Binding ribosomal RNA large subunit methyltransferase H with a three-helix minibinder

The surface covered by this binder combined greasy helix faces, a loop bearing a tryptophan, and a polar rim. It belonged to ribosomal RNA large subunit methyltransferase H from Alphaproteobacteria. All structures and changes in binding described here were computed, and none was measured.

Target: MEIKISAIGRQGRDGINNLFDEYRGRFDAQARNLGWRPLQFEARDIRPANVMKERAWLMSQCEGAGVVIALDERGKDLSSLAFADKLQGHAEKGHGHVQILIGGAEGFGDALRARADLLLSMGRMTWPHEMVRAMLAEQLFRAASILSNHPYHREG

Starting binder: MKKAVKELLEELKERRKEKGKKPITEAGMEAAINVIDEYLEKLKSEEEKLEELAQFRKKFKELNS

The predicted pose of the binder on its target:
């Protein structure tokens, strides 16, 4: 199984952005134990801001995906255990590509929301965009740790 | 720093409740605690940690006003 994250906004290299890369690296180590591929990440910063171009790009990222997960403020409130169970279920069904979407300030719109197989709540409108990315990577690492019985999940 | 981070996030949680906003999810709280704590623990001095904690508080107030 391969998980891809596609996000609207600039990709920085300092502060919290470094933690995203650290959690990504920790995820990749556990993903290897699960037979999963490394986490893929792409950010798109459209200038000047254009919600239609943002949504078109996000929609293009869903092409060929077996499962689409959108981070949406009105999405499901999943525990880390429930999130891990969902990822394991997708892997067991043979979904080769799980696509995760992080929208811009204007969100996804109806078409992208309808395309998503899961709307997941992570507080996308509560946190700075770099923090949302790091938080998602932490939760992915935590889910992989749960599935591989790594002690990280017992600390939190 | 985890205690200070948890206190910061309880302040945010209460502010969102006062503003009638959706509660922060448990997964979001867990992730935010760990992300902020790990970020702060990489700083070299307690003064830097406290300054960054104040910056988080300011950013949270702005985003959740």
């Amino acid at each position: 199984m391969e998980i891809k994250i596609s996000a609207i906004g600039r990709q920085g290299r300092d502060g919290i952005n470094n933690l995203f890369d650290e959690y990504r690296g920790r995820f990749d180590a556990q993903a290897r134990n699960l037979g999963w591929r490394p986490l893929q990440f792409e950010a798109r910063d459209i200038r000047p801001a254009n919600v239609m171009k943002e949504r078109a790009w996000l929609m293009s990222q869903c092409e060929g995906a077996g499962v689409v997960i959108a981070l949406d403020e009105r999405g499901k409130d999943l525990s880390s255990l429930a999130f891990a169970d969902k990822l394991q279920g997708h892997a067991e069904k043979g979904h080769g590509h799980v696509q995760i979407l992080i929208g811009g300030a204007e969100g996804f719109g109806d078409a992208l929301r309808a395309r998503a197989d899961l709307l997941l709540s992570m507080g996308r409108m509560t946190w700075p965009h770099e923090m949302v990315r790091a938080m998602l990577a932490e939760q992915l690492f935590r889910a992989a740790s749960i599935l591989s019985n790594h002690p990280y999940h017992r600390e939190g | 720093m985890k205690k200070a981070v948890k206190e910061l996030l309880e302040e945010l949680k209460e502010r969102r409740k006062e503003k009638g906003k959706k509660p922060i999810t448990e997964a979001g709280m867990e992730a935010a605690i760990n992300v902020i704590d790990e970020y702060l623990e990489k700083l070299k001095s307690e003064e830097e940690k406290l300054e960054e904690l104040a910056q988080f508080r300011k950013k949270f107030k702005e985003l959740n006003s």

Each variant was compared with the parent, meaning the best design up to that point. Swaps are always in the binder, and the residues they contact are the target's.

1. Owing to Ala27Leu/Asn34Ser, the complex was predicted to strengthen. In binder helix 2, Ala27 had only grazed Leu78 and Gln139. Leucine reached Leu78, Ser80, Leu120, Met122 and Gln139, plausibly filling a mostly greasy hollow, and its backbone hydrogen-bonded to that of Leu78. Ser34 kept the asparagine's hydrogen bond to Glu138 and traded Tyr152 for Arg142 and Tyr23. Neither swap was tested alone, and both were carried forward.

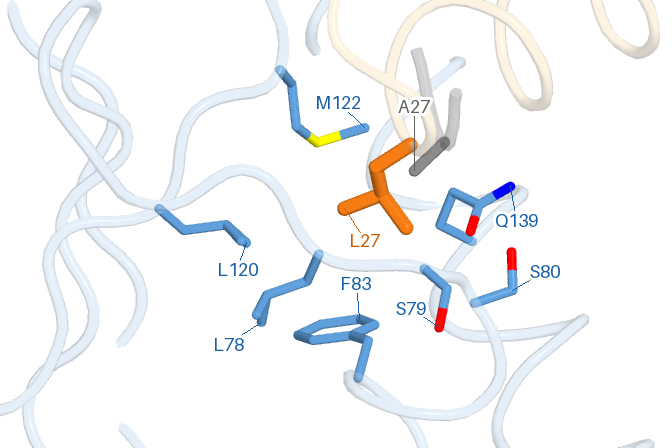
Ala27Leu beside target Leu78, Leu120, Met122 and Gln139, with the old side chain gray, the new one orange and target residues blue. Each close-up shows one of several predicted models, with close polar atoms joined by dashes; the description keeps to bonds found in a majority of the models.

2. The Glu26Asp/Val35Thr/Ile36Phe variant's predicted affinity sank below the parent's. At the start of helix 2, the shorter Asp26 lost the backbone hydrogen bond to Asp77 and the contact with Ser79. Thr35 put a hydroxyl against Ala134 and Met135, perhaps a poor match for nonpolar neighbors. Phe36 added Trp127 to its Met131 contact, but the set was dropped.

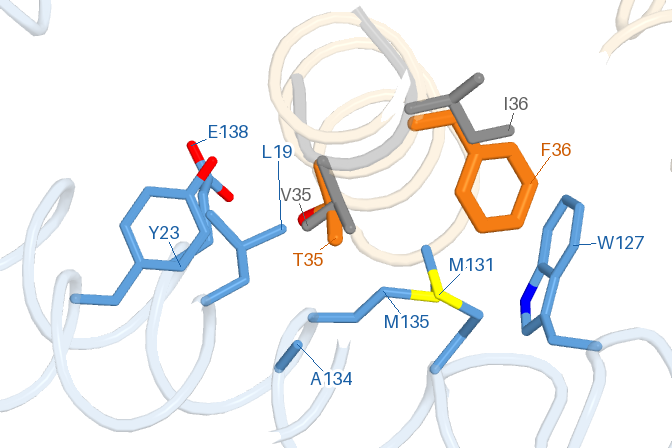
Val35Thr and Ile36Phe near target Tyr23, Trp127, Met131 and Met135.

3. Tried Arg16Phe/Ala31Asn; binding dropped sharply, per the model. Phe16, in helix 1, could not keep the arginine's hydrogen bond to Thr126 and lay against Arg124 and Met125, while binder Leu9 and Leu12 left Trp127. Asn31 gained a hydrogen bond to Glu138 but may have crowded the space alanine occupied against Met135 and Gln139.

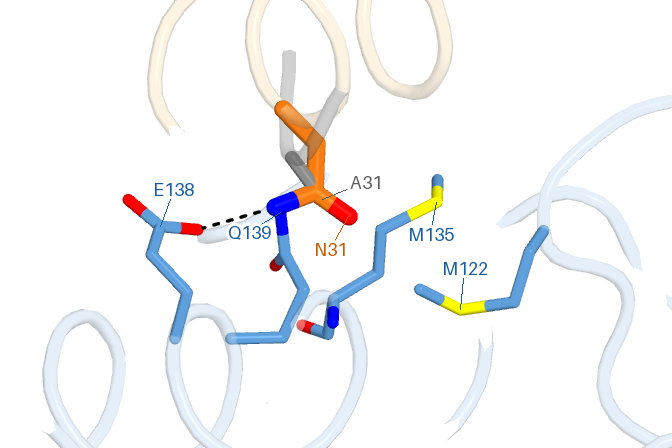
Ala31Asn with target Met122, Met135, Glu138 and Gln139.

4. The Thr25Tyr/Leu27Ile/Val35Met change seemed to hurt badly in the prediction. The complex could not be modelled reliably, leaving no new contacts to read. Thr25, in the loop before helix 2, had sat against Asp77 and Ser121, and Val35 against Tyr23, Ala134 and Met135. Extra bulk at either site, or different branching at 27, could have spoiled the fit.

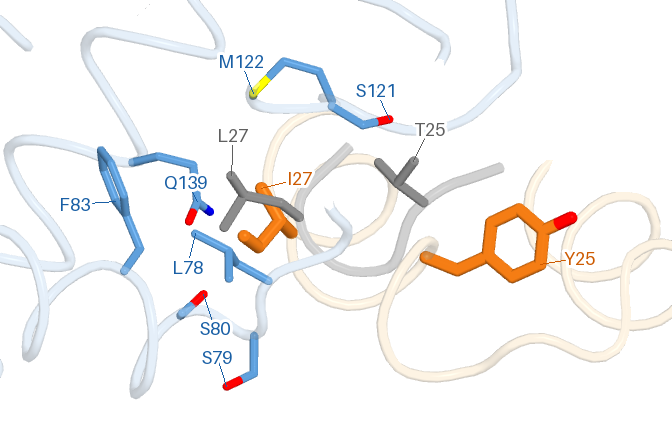
Leu27Ile and Thr25Tyr near target Leu78, Ser121 and Met122.

5. Following Leu27Tyr/Gly28Met/Phe56Val, the target was expected to be bound far worse than by the parent. Tyr27 stayed in the hollow but lost the backbone bond to Leu78. Met28 pressed against Ser121, Met122 and Trp127 where glycine had made little contact, so the added bulk may have wedged helix 2 outward. In helix 3, Val56 lost the phenylalanine's contact with Ile16.

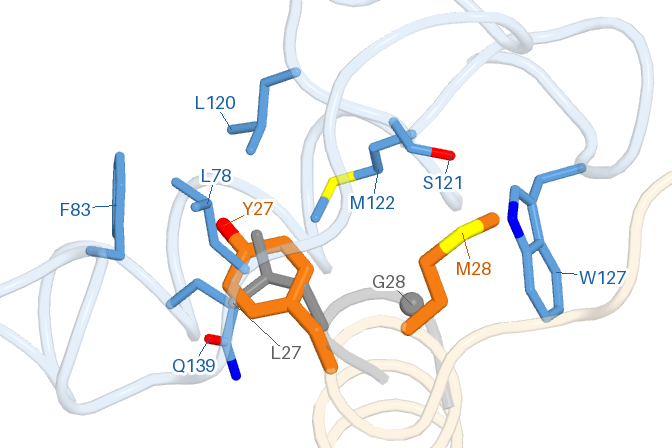
Leu27Tyr and Gly28Met among target Leu78, Met122 and Trp127.

6. Lys22Pro/Leu27Met/Glu30Asp left the binder's modelled hold about as it was, and the parent stayed. Loop residue Lys22 had little contact to lose. Flexible, nonpolar Met27 covered much the same hollow as leucine, plus Phe83, though without the backbone bond. Asp30 gave up the glutamate's salt bridge to Arg142 and hydrogen bonds to Ser80 and Gln139, suggesting that these mattered little.

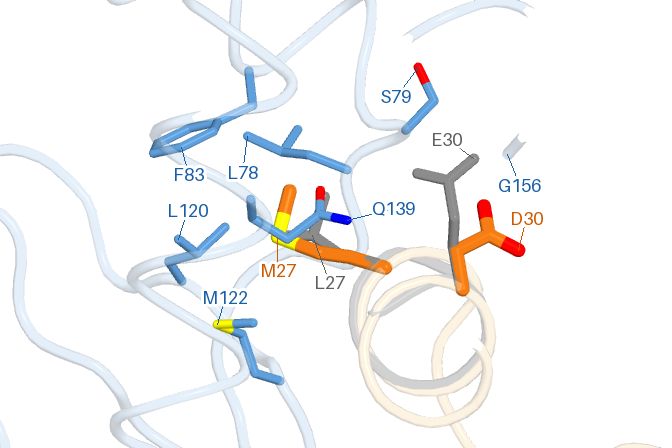
Leu27Met and Glu30Asp near target Leu78, Phe83, Met122 and Gln139.

7. Owing to Ala32Arg/Phe60Trp, the predicted complex weakened greatly, and no dependable binding arrangement emerged. Ala32 had faced Trp127 and Met135, while Phe60 in helix 3 had covered Trp127 and Met131. A long, charged side chain and a larger ring were probably too much for this close, nonpolar fit.

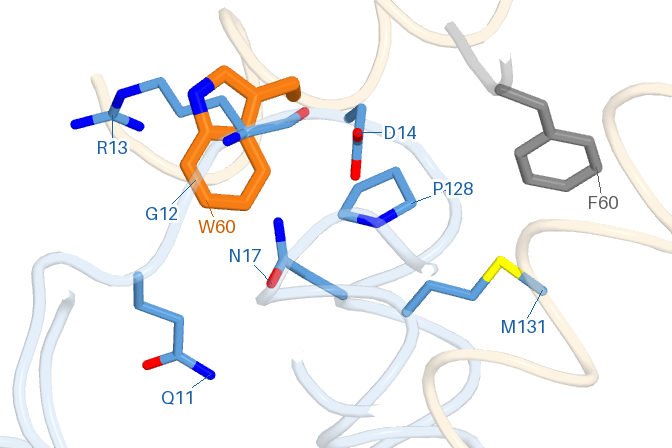
Phe60Trp laid onto the parent's pose, near target Pro128 and Met131.

8. The Lys22Phe/Glu26Leu/Phe60Val variant's computed affinity fell far below the parent's. Phe22 remained peripheral, and Leu26 kept the contacts with Asp77 and Ser79. Val60, however, left Trp127 and Met131 for Met125, and binder Leu9 and Leu12 also came off Trp127. Uncovering the tryptophan was a likely cost.

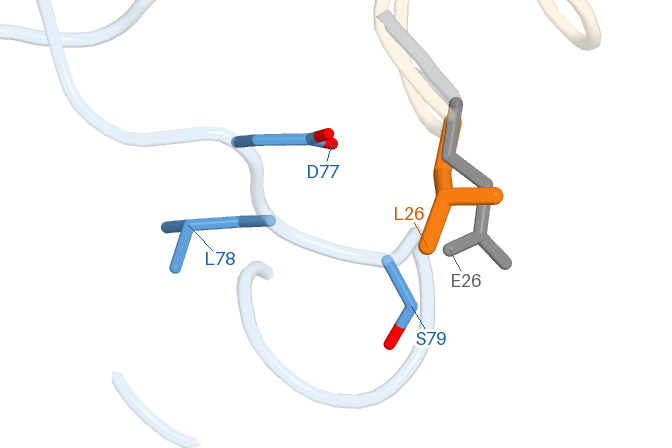
Glu26Leu beside target Asp77, Leu78 and Ser79.

9. Tried Leu9Arg/Glu30Ala; modelled binding dropped steeply. Leu9 had rested on Trp127, whereas the arginine only brushed Gly156, and binder Leu12 lost the ring too. Ala30 shed the glutamate's polar bonds. Since Asp30 had done that without evident harm, suspicion fell more on the lost leucine.

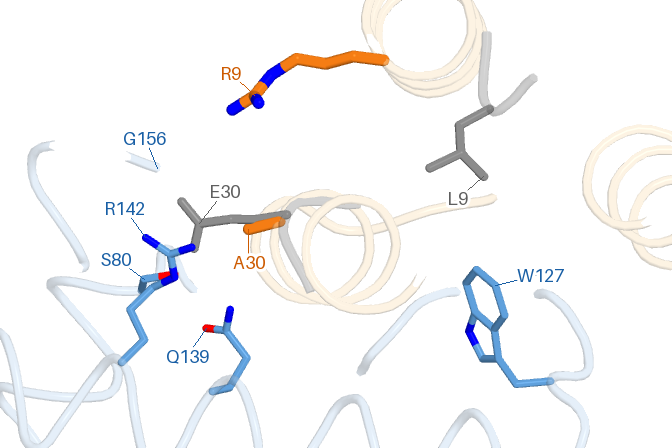
Glu30Ala and Leu9Arg with target Trp127, Arg142 and Gly156.

10. The Ala32Glu/Ile36Val/Tyr39Arg change seemed very harmful to predicted binding, with no trustworthy placement of the binder. Glu32 would have brought charge against Trp127 and Met135, and Val36 offered less side chain to Met131. Arg39 replaced a ring that had covered Gly15, Ile16 and Leu19. Charging these nonpolar sites was a plausible cause.

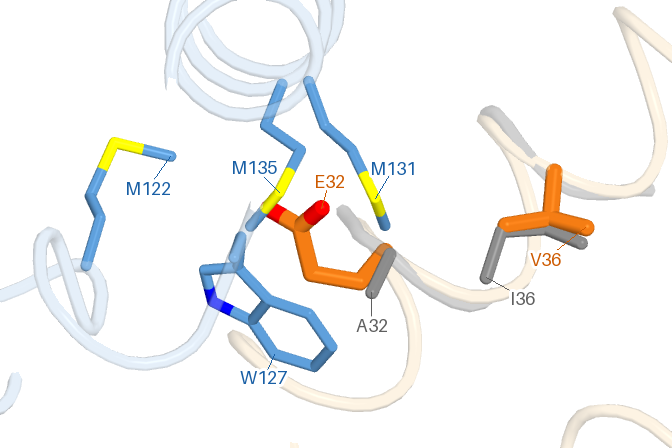
Ala32Glu and Ile36Val laid onto the parent's pose, by target Trp127, Met131 and Met135.

11. Following Glu30Val/Ala32Leu/Val35Ala, the target was predicted to be bound much worse than by the parent. Val30 merely leaned on Arg142. Leu32 added Met131 to its contacts, but Ala35 no longer sat firmly against Tyr23, Ala134, Met135 and Glu138, and helix 1 left Trp127. Adding bulk at 32 while removing it at 35 may have unseated the binder.

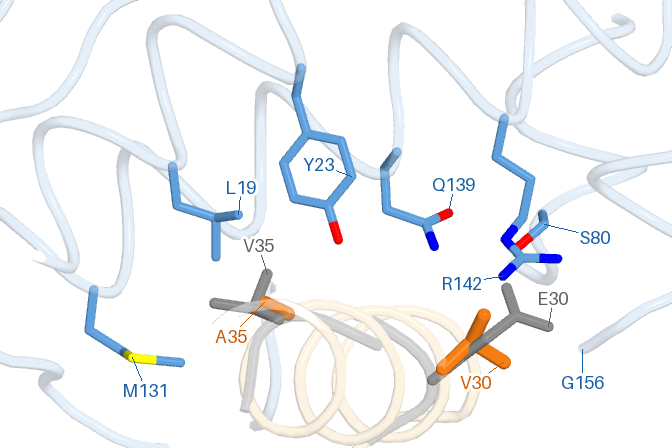
Glu30Val and Val35Ala near target Tyr23, Met131 and Arg142.

12. Thr25Tyr/Glu26Lys left the predicted hold far looser than the parent's. Tyr25 lost the threonine's contacts with Asp77 and Ser121, including a hydrogen bond to the Ser121 backbone. Lys26 hydrogen-bonded to the backbone of Asp77 but formed no salt bridge, and helix 1 again left Trp127. The loop site appeared too tight for a ring.

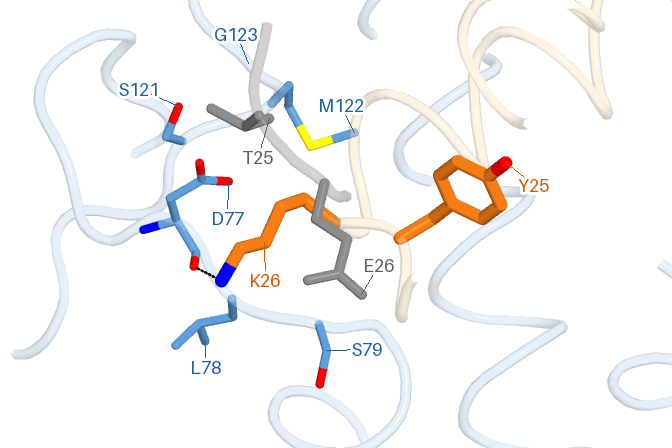
Glu26Lys and Thr25Tyr beside target Asp77, Ser79 and Ser121.

13. Owing to Ala32Leu/Phe60Leu, the modelled complex weakened. Leu32 touched Trp127 and Met135 just as alanine had, so its bulk bought no new partner. Leu60 lost Met131 and scarcely reached Trp127, which binder Leu9 and Leu12 also left. Even with both sites kept nonpolar, shape seemed to matter.

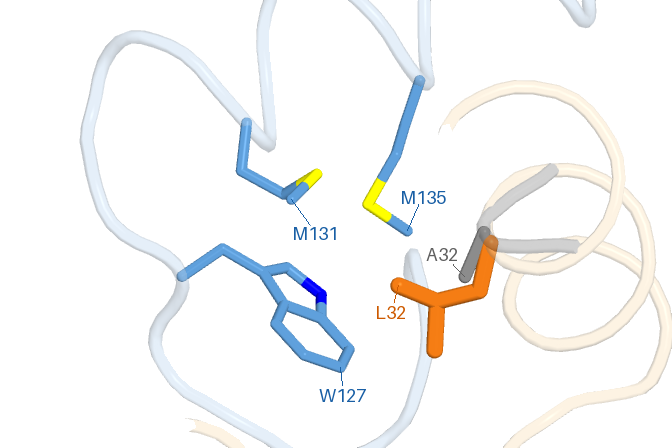
Ala32Leu against target Trp127, Met131 and Met135.

14. The Ile24Thr/Ala31Asp/Ile36Arg variant's expected affinity sank far below the parent's, and its position on the target was unresolved. Loop residue Ile24 had touched Trp127, Ala31 had met Met135 and Gln139, and Ile36 had met Met131. All became polar or charged, and Asp31 may also have been repelled by nearby Glu138.

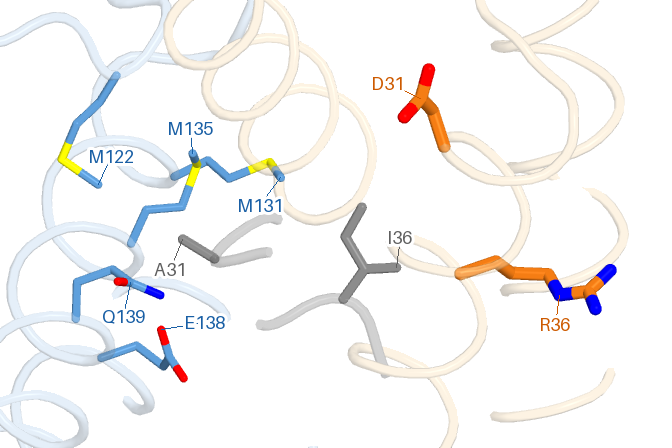
Ala31Asp and Ile36Arg laid onto the parent's pose, near target Met131, Met135 and Glu138.

15. Tried Thr25Ile/Leu27Phe; binding dropped heavily, per the model. Ile25 made no lasting contact where threonine had held Asp77 and Ser121. Phe27 reached Phe83 but lost Leu78 and its backbone bond, while binder Leu12 and Ile24 came off Trp127. As with Tyr27, a rigid ring may have fitted the hollow poorly.

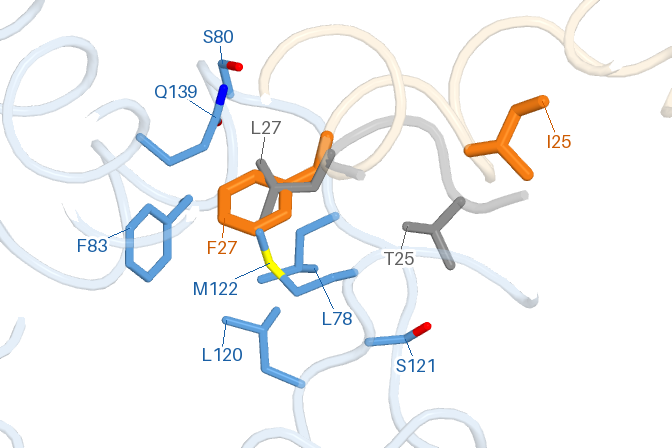
Leu27Phe and Thr25Ile near target Leu78, Phe83 and Ser121.

16. The Arg16Lys/Leu27Asn/Glu30Lys change seemed to do little to predicted binding, so the parent stayed. Lys16 moved from Thr126 to Met125, and Lys30 lost the salt bridge to Arg142. Asn27 gave up the greasy contacts but hydrogen-bonded to Ser80 and Gln139, which perhaps compensated. Binder Leu12 also left Trp127, and the contacts did not fully explain why so many losses were tolerated.

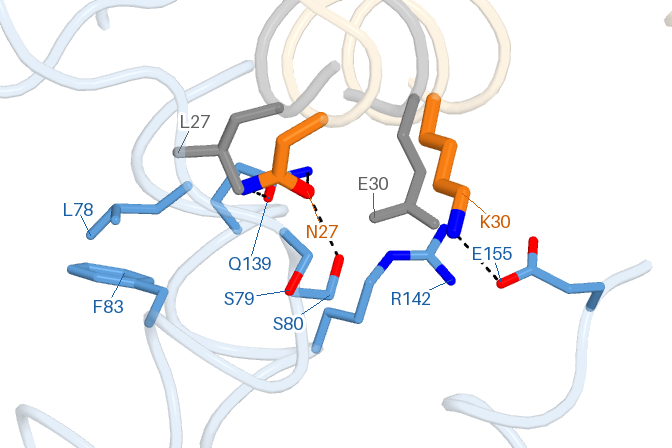
Leu27Asn and Glu30Lys with target Ser80, Gln139 and Arg142.

17. Following Glu30Ser/Tyr39Trp, the target was expected to be bound about as well as by the parent, which was retained. Ser30 kept only the hydrogen bond to Gln139, again suggesting that the salt bridge was dispensable. Trp39 lost Ile16 but still covered Gly15 and Leu19, so this end of helix 2 apparently had room for a larger ring.

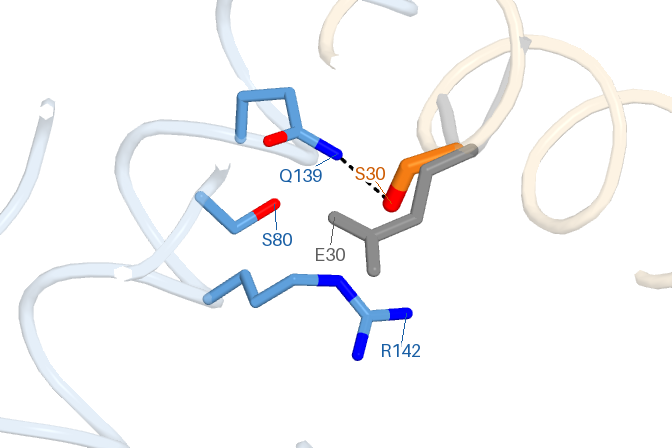
Glu30Ser beside target Ser80, Gln139 and Arg142.

18. Thr25Pro/Glu26Gln/Lys59Met left the modelled hold tighter than the parent's. Pro25 gave up the hydrogen bond to Ser121 but nestled against Asp77, Ser121, Met122 and Gly123, possibly stiffening the loop too. Gln26 removed a negative charge beside Asp77, added a hydrogen bond to it and reached Leu78. Met59 in helix 3 touched Pro128 as lysine had, without the charge. Binder Arg16 lost its bond to Thr126. No swap could be credited alone, and all three entered the new parent.

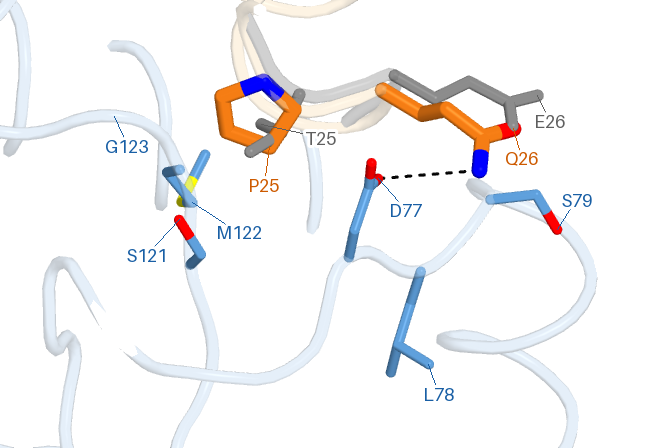
Thr25Pro and Glu26Gln against target Asp77, Leu78, Ser121 and Met122.

19. Owing to Glu30Thr/Tyr39Phe, the predicted complex stayed about as strong as before, and the parent was kept. Thr30 touched Arg142 without the glutamate's polar bonds. Phe39 still covered Gly15 and Ile16, though not Leu19, suggesting that the ring mattered more than the hydroxyl. Binder Arg16 regained its bond to Thr126 with no net benefit.

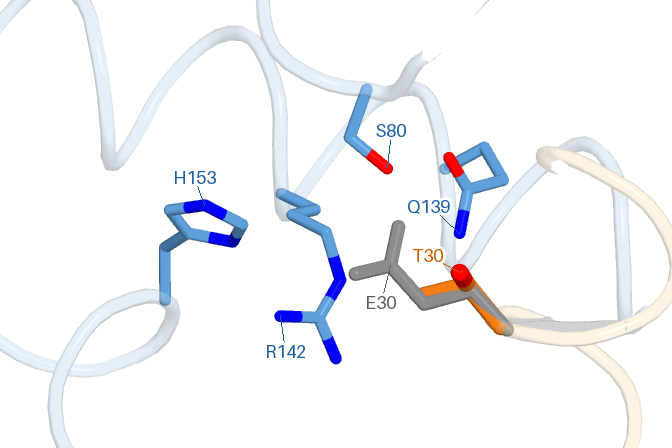
Glu30Thr near target Ser80, Gln139 and Arg142.

The best design overall was variant 18, carrying Thr25Pro/Glu26Gln/Ala27Leu/Asn34Ser/Lys59Met. It was predicted to bind better than the start, with a confidently modelled interface.

Final binder: MKKAVKELLEELKERRKEKGKKPIPQLGMEAAISVIDEYLEKLKSEEEKLEELAQFRKMFKELNS

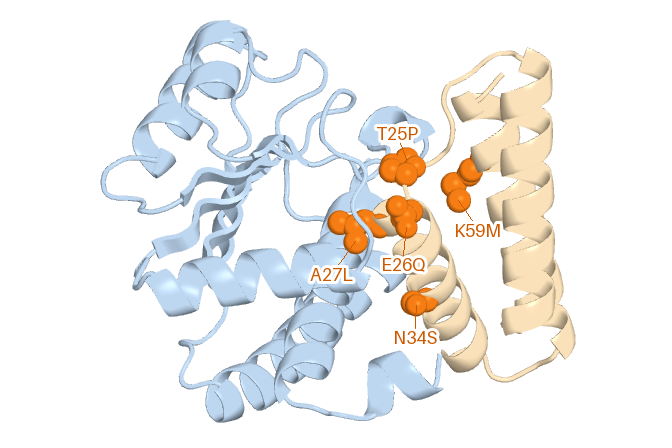
The final complex, with the target pale blue, the binder pale orange and side chains that differ from the start as orange spheres.

What the predictions favored, allowing that swaps always came in groups, was a close nonpolar fit around target Trp127, Met131 and Met135. On the binder, that meant Leu9, Leu12, Ile24, Ile36 and Phe60 around the tryptophan and Met131, small alanines at 31 and 32, and valine at 35. An aromatic ring suited position 39, over target Gly15, Ile16 and Leu19.

Along the target loops bearing Asp77 and Ser121, the preferred binder had compact Pro25, neutral Gln26 and Leu27 in the hollow, although methionine and asparagine were tolerated at 27. Ser34 supplied hydrogen bonds to target Glu138 and Arg142, and Met59 met target Pro128. Binder position 30 accepted several polar side chains despite the loss of its salt bridge.

The predictions argued against charge at the binder's nonpolar contact sites, extra bulk at 28, 31 or 32, tyrosine or isoleucine at 25, aromatic rings at 27, and replacing Phe60. Many of the poorer variants also pulled helix 1 off target Trp127, even when the swaps lay elsewhere, so that contact was worth checking after any change.